Interviewer: What is the starting design, and how does it sit on its target?

The target, a DUF5675 domain-containing protein from Alphaproteobacteria: MADTVLRYVRGNTYLKNLPKAPEGGNAKPAHGLVGELWVGGICFDTLERMDGYVKMEGGQDYANSTMYWHSKYNSYVLNPWLGKDAEQTKKKNILFHPAAVPSHLEGCVGVGFLEGGKLTTSRESFVLIWKLAGGGVGNTKQVLTVTIRVEGSMPALASCAAWAG

The starting design, an 81-residue minibinder: MRLVFARFKTAKNGVIFLVKVYEDGSMAITFDDSGKPALVYENGKFTANEELLKKFGVSEEELRKAAEKVREKYLEKKRKQ

In silico complex, binder last:
Amino acid sequence: MADTVLRYVRGNTYLKNLPKAPEGGNAKPAHGLVGELWVGGICFDTLERMDGYVKMEGGQDYANSTMYWHSKYNSYVLNPWLGKDAEQTKKKNILFHPAAVPSHLEGCVGVGFLEGGKLTTSRESFVLIWKLAGGGVGNTKQVLTVTIRVEGSMPALASCAAWAG
Amino acid sequence: MRLVFARFKTAKNGVIFLVKVYEDGSMAITFDDSGKPALVYENGKFTANEELLKKFGVSEEELRKAAEKVREKYLEKKRKQ
């Protein structure tokens, strides 16, 4: 059977939050690009860390990507295959994982439903995505192979508007 | 009937529920993934499961408002496709 295609659509608005300031320094805002993840016709909201880090390329299909249970996040996650071997792709690269605000994302993408300037229900969203992609209910040992289609390049922060609801 | 849109919502009391929209315009709300719907919208009418509403402590009014907002969001996103 053909692999499930998850369409990640980058938008042009951002959210920010101020994480705790480092000792003796000023807090630096973290910025997250608002976007959408479409799975089987169902639309989820996303936040992708804009500040720093390596980015997925826009207009790219990341075939051989995986979805699996990640014990540290206590959740299913999505791992784009960036052309590295499968072990390093799982361990070192960009993940879609549960998050609420941009500062939770160190080069990663949160998925959930935006409410009041934060992603809510992020872990529950990954459970639903898992089911939509054909995963076994409650199966934390199964690994799914999926394609992640990235639509749009990461825009410059200066070209984005603040998210307005 | 095919599921075409869904969103999680959090009630005032913190209970998480899933609003589902089907291709014929009907909707269902569940408090858990495998449970019976607490609220169904079909044929222009809402039908509530009063036992589930009582069990989870969420009013029909709150669920109806959430369902209507989710339907509006679906229609907005469908129009942009």

Designer: The model cannot place it on the target with any confidence. Every structure and every shift in binding discussed here is computed, and none is measured.

Interviewer: What happens with p.Val4Ala and p.Phe8Glu, in the binder's first strand?

Designer: Computed binding goes down. Both changes remove hydrophobic surface, but neither design has a reliable pose, so contacts cannot explain the drop.

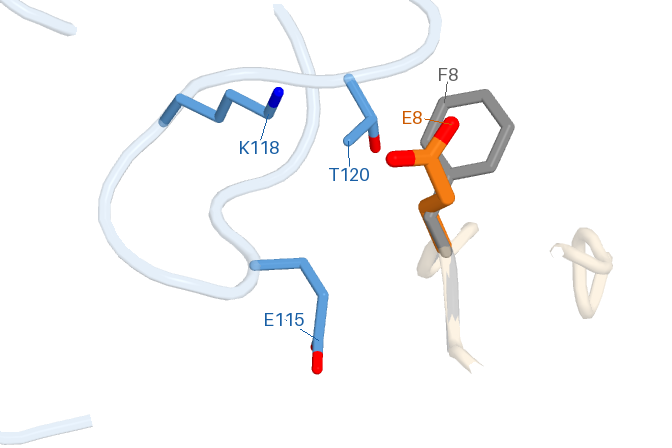
p.Phe8Glu near target Glu115, Lys118 and Thr120, with the old binder laid onto the new pose; close-ups show old side chains gray, new ones orange and target residues blue. Dashes in these pictures mark polar contacts in a single prediction; the text goes by what most predictions agree on, which may be fewer bonds.

Interviewer: And p.Leu3Ile, in a loop, with p.Ile16Tyr in the second strand?

Designer: The pair is predicted to weaken binding. The placement stays uncertain, leaving no contacts to interpret, and the starting design remains the incumbent.

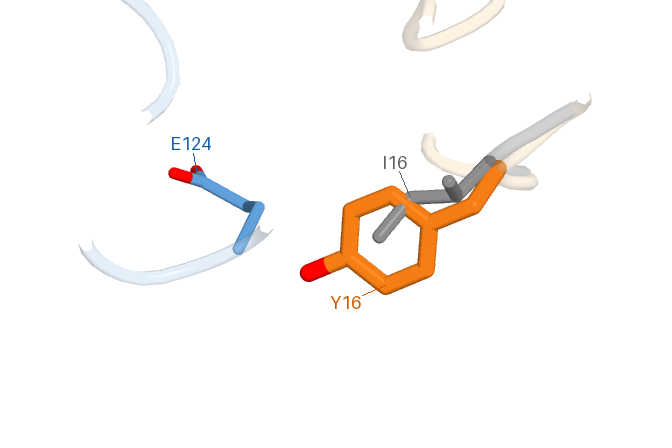
p.Ile16Tyr near target Glu124, with the old binder laid onto the new pose.

Interviewer: What about p.Leu3Pro with p.Arg7Phe?

Designer: This mutant is more likely to bind, by the model, and becomes the incumbent. A definite pose emerges: binder Pro3 grazes target Ile42, while binder Phe7, in the first strand, lies against target Cys43, Phe44, Asp45, Gly112 and Phe113. The ring may supply useful nonpolar packing, though either change could be responsible.

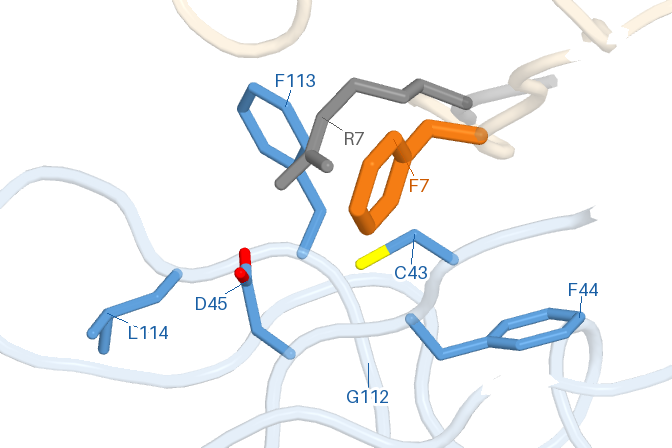
p.Arg7Phe beside target Cys43, Phe44, Asp45, Gly112, Phe113 and Leu114.

Interviewer: How does p.Phe8Arg fare with p.Lys69Ile, in the binder's second helix?

Designer: Computed binding falls steeply, and the pose becomes unreliable. In the incumbent, binder Phe8 rests against target Thr121, Glu124, Ser125 and Leu128, with a backbone hydrogen bond to Thr121. Binder Lys69 forms a salt bridge with target Glu115. Losing either the ring or the charge pair could be costly.

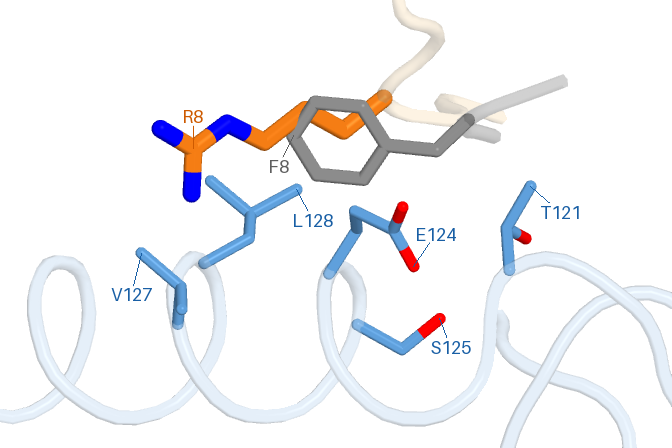
p.Phe8Arg beside target Thr121, Glu124, Ser125, Val127 and Leu128.

Interviewer: What does p.Ala6Lys do?

Designer: It is predicted to impair binding severely. Binder Ala6, in the first strand, lightly touches target Ile42, Cys43 and Leu128, whereas the mutant has no dependable placement. A long, charged side chain probably fits poorly among those nonpolar neighbours.

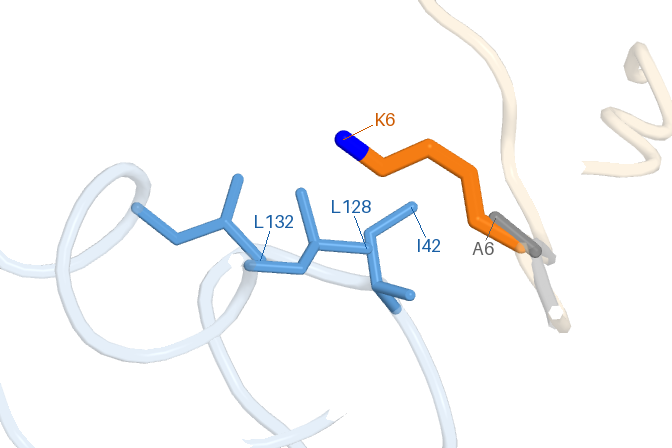
p.Ala6Lys near target Ile42, Leu128 and Leu132, with the mutant laid onto the earlier pose.

Interviewer: And p.Phe7Arg with p.Lys20Ile, in the second strand?

Designer: Computed binding goes up sharply, making this the incumbent. The restored binder Arg7 keeps only target Phe113 of the ring's partners, and binder position 20 makes no lasting contact before or after.

The pose shifts, however. Binder Ala6 now nestles against target Ile42, binder Phe8 reaches target Phe113, and binder Leu18 meets target Leu128. The binder gives up Phe5's packing on target Cys43, Phe8's hydrogen bond to target Thr121, and Lys9's salt bridge with target Glu115. The new hydrophobic contacts may outweigh those losses, but neither change can be credited alone.

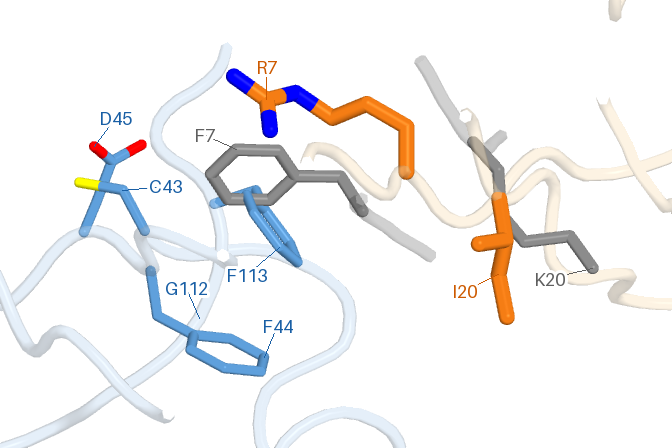
p.Phe7Arg and p.Lys20Ile, with target Cys43, Phe44, Asp45, Gly112 and Phe113.

Interviewer: What comes of p.Arg2Leu with p.Phe8Val?

Designer: The mutant is much less likely to bind, by the model, and has no settled pose. Binder Arg2, in a loop, only brushes target Gly40 and Gly41, while binder Phe8 spans target Phe113, Thr121, Glu124, Ser125 and Leu128. Valine is probably too short to cover that patch, although its effect isn't isolated.

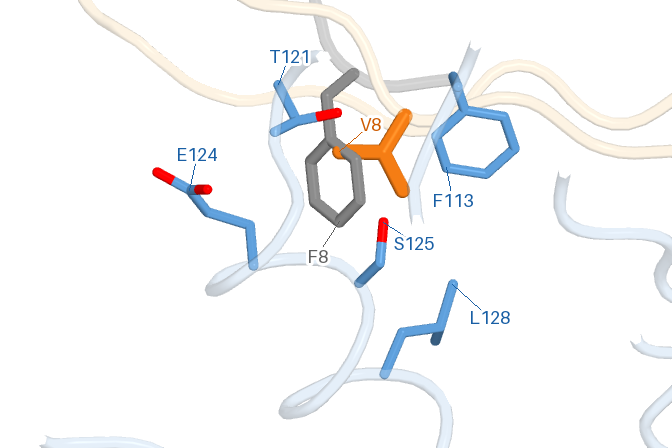
p.Phe8Val beside target Phe113, Thr121, Glu124, Ser125 and Leu128.

Interviewer: And p.Arg7Glu with p.Phe8Ala?

Designer: Together they are predicted to weaken binding greatly. Binder Glu7 just skims target Phe113, where arginine packs, and binder Ala8 retains Phe113 alone. The binder moves: its Pro3 gains target Leu128 and Leu132, and its Thr10 hydrogen-bonds to target Glu115. Yet binder Ala6, Ile16 and Leu18 lose target Ile42, Glu124 and Leu128, respectively. The new contacts apparently fail to compensate.

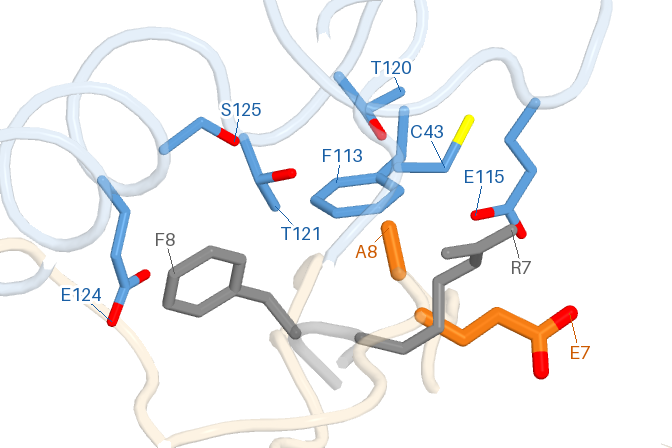
p.Phe8Ala and p.Arg7Glu, with target Cys43, Phe113, Glu115, Thr120, Thr121, Glu124 and Ser125.

Interviewer: How about p.Val4Thr?

Designer: Computed binding drops heavily. Binder Val4 makes only glancing contact with target Gly41 and Ile42, yet with threonine the model can no longer place the binder confidently. The two side chains have similar shapes, so the added polarity may be the problem, at the interface or within the binder's fold.

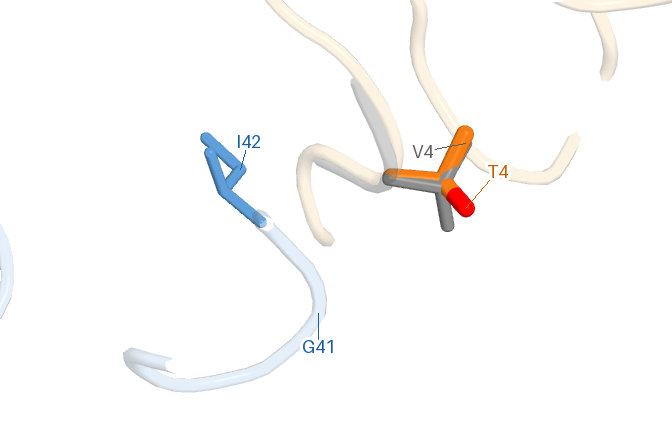
p.Val4Thr near target Gly41 and Ile42, with the mutant laid onto the earlier pose.

Interviewer: What about p.Gly35Gln, in a binder loop?

Designer: By the model, binding becomes far less likely. Binder Gly35 grazes target Lys131, and glutamine holds no persistent contact. That small loss hardly explains the drop; perhaps the loop needs a backbone shape that glycine adopts more easily.

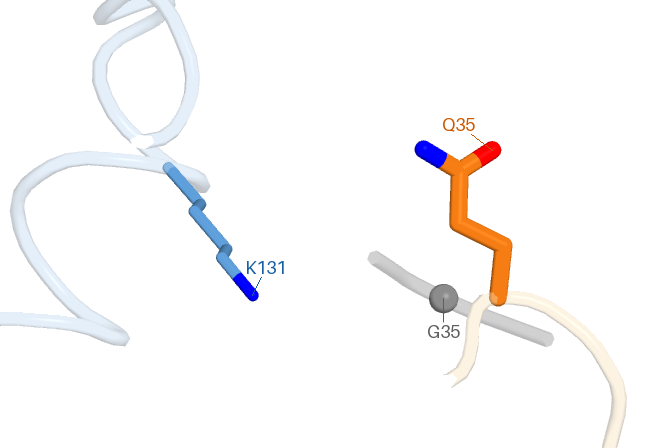
p.Gly35Gln near target Lys131.

Interviewer: And p.Thr30Ser, in the third strand?

Designer: It is predicted to improve binding, and the mutant becomes the incumbent. Neither threonine nor serine is in sustained contact with the target, so the contacts don't explain why removing a methyl group helps.

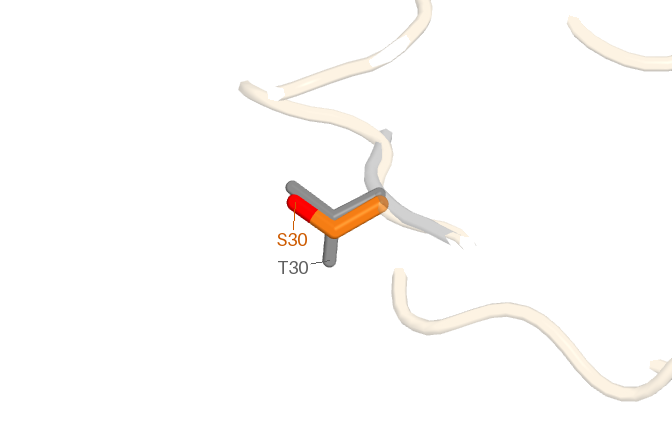
p.Thr30Ser, with no target residue close enough to draw.

Interviewer: What happens with p.Phe8Met and p.Leu18Met?

Designer: Computed binding goes down a long way, and the pose is no longer trustworthy. In the incumbent, binder Phe8 and Leu18 both press on target Leu128. Methionine is hydrophobic too, but its flexible chain may be a poor substitute for a flat ring or a branched tip.

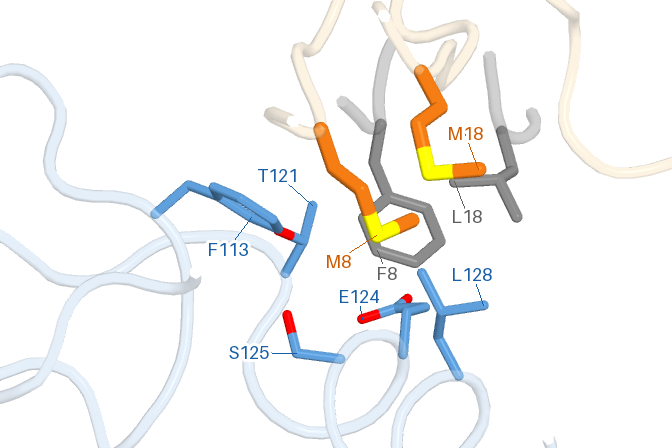
p.Phe8Met and p.Leu18Met beside target Phe113, Thr121, Glu124, Ser125 and Leu128.

Interviewer: And p.Phe5Met with p.Phe8Tyr?

Designer: The model predicts much weaker binding, with no clear placement. Binder Phe5 has only a faint contact with target Ile42. Tyrosine keeps a ring at binder position 8, but its hydroxyl may not fit the patch between target Phe113 and Leu128. Replacing Phe5 could also disturb the binder's strand.

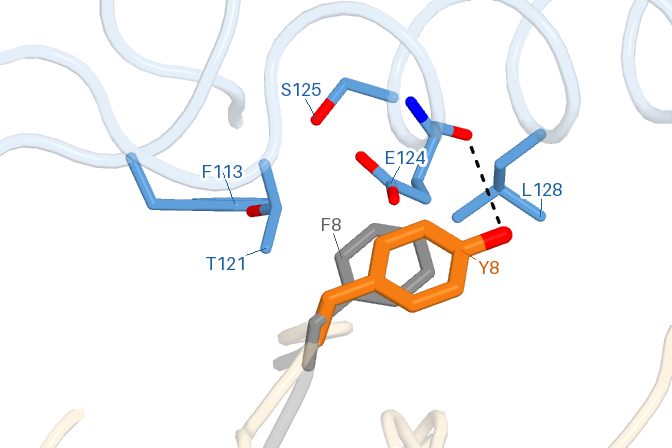
p.Phe8Tyr beside target Phe113, Thr121, Glu124, Ser125 and Leu128.

Interviewer: What about p.Leu18Asp with p.Leu75Glu, in the second helix?

Designer: These are predicted to impair binding badly, and the pose becomes uncertain. Aspartate puts a charge where binder Leu18 packs against target Leu128. Binder Leu75 has no regular target partner, though a charge there might unsettle the fold.

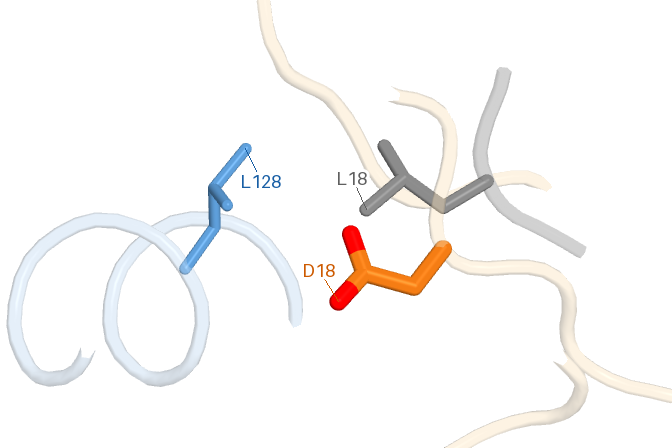
p.Leu18Asp near target Leu128, with the mutant laid onto the earlier pose.

Interviewer: And p.Leu18Asp with p.Asp32Ser, in a loop?

Designer: Computed binding again plunges, with no reliable pose. Binder Asp32 makes no stable target contact, so suspicion falls on the loss of binder Leu18's nonpolar packing against target Leu128.

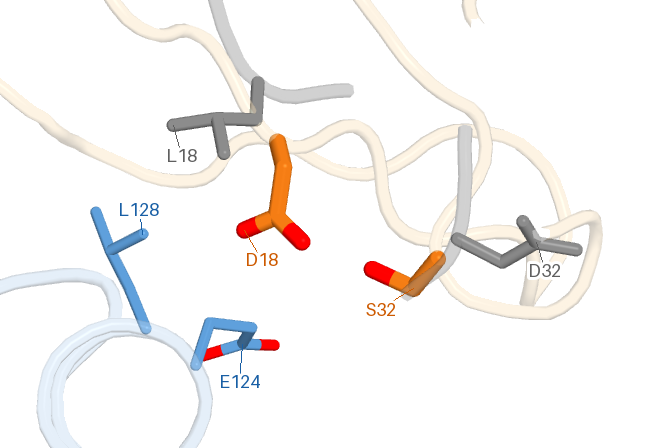
p.Leu18Asp and p.Asp32Ser, with target Glu124 and Leu128 and the mutant laid onto the earlier pose.

Interviewer: How does p.Leu18Asp do with p.Glu42Lys, in the fourth strand?

Designer: This mutant is far less likely to bind, by the model, and also lacks a convincing pose. Binder Glu42 has no lasting hold on the target. Similar outcomes with different partner changes suggest that aspartate at binder position 18 is the common cause, though it never appears alone.

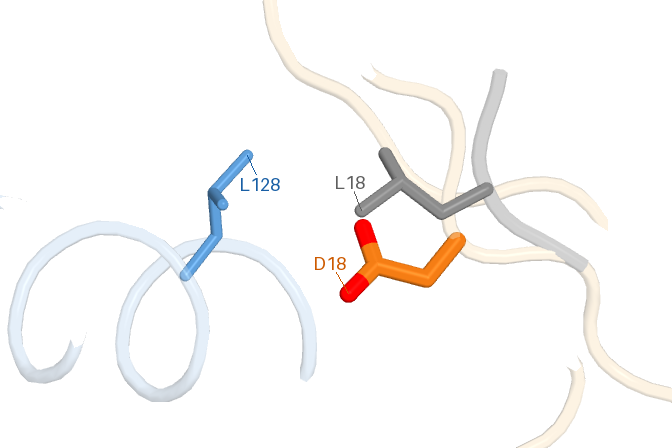
p.Leu18Asp near target Leu128, with the mutant laid onto the earlier pose.

Interviewer: What do p.Val4Asp and p.Ala6Gln do?

Designer: They are predicted to weaken binding drastically, leaving the placement unresolved. Binder Val4 brushes target Gly41 and Ile42, and binder Ala6 sits against that same isoleucine. Both replacements bring polar groups to a nonpolar spot, echoing the earlier single changes at these positions.

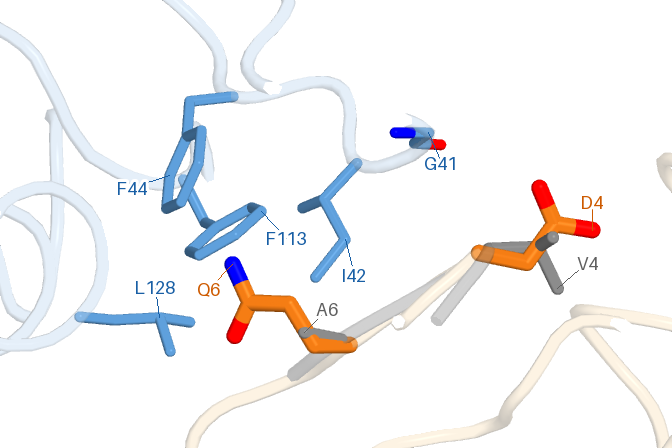
p.Ala6Gln and p.Val4Asp near target Gly41, Ile42, Phe44, Phe113 and Leu128, with the mutant laid onto the earlier pose.

Interviewer: And p.Thr10Lys, in the first strand, with p.Asp32Ser?

Designer: Computed binding goes down, so the incumbent stays. Neither binder position holds a consistent target contact before or after. The pair makes the binder more positive, but the contacts offer no explanation.

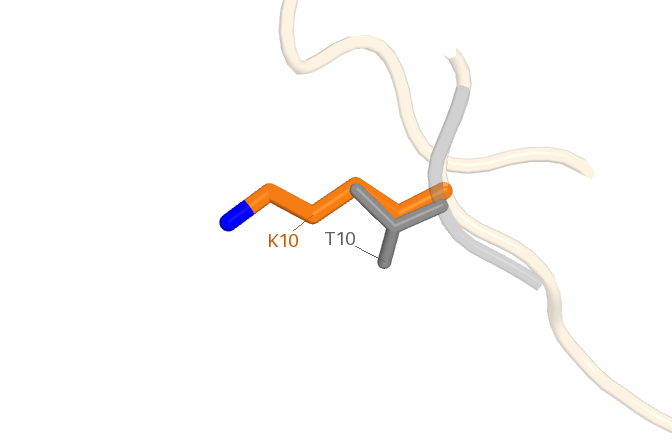
p.Thr10Lys, with no target residue close enough to draw.

Interviewer: Which design comes out best overall?

Designer: The one carrying p.Leu3Pro, p.Lys20Ile and p.Thr30Ser, with binder position 7 back to arginine. It is predicted to bind far better than the start, and the model is confident of its interface.

Its sequence: MRPVFARFKTAKNGVIFLVIVYEDGSMAISFDDSGKPALVYENGKFTANEELLKKFGVSEEELRKAAEKVREKYLEKKRKQ

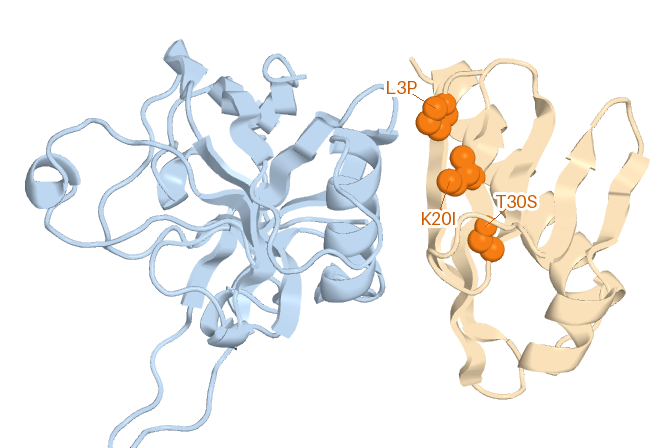
The final complex, with the target pale blue, the binder pale orange and side chains that differ from the start as orange spheres.

Interviewer: So what does this target want from a binder?

Designer: The predictions favor largely nonpolar packing across the target's strand residues Ile42 and Phe113 and its helix around Leu128. Binder Phe8 is the centrepiece, covering target Phe113, Thr121, Glu124, Ser125 and Leu128. Every mutant replacing it does worse, although each carries another change too. Around it, they favor binder Pro3 and a small Ala6 against target Ile42, Arg7 along target Phe113, and a hydrophobic Leu18 on target Leu128. Binder Asp33 adds a contact with target Val137, whose importance is untested.

The predictions also favor keeping binder Val4 and Gly35 despite their slight contacts, along with Ser30 and, less certainly, Ile20, which act indirectly if at all. They argue against polar replacements at binder position 4, long polar side chains at 6, a negative charge at 18, and giving up the phenylalanine at 8.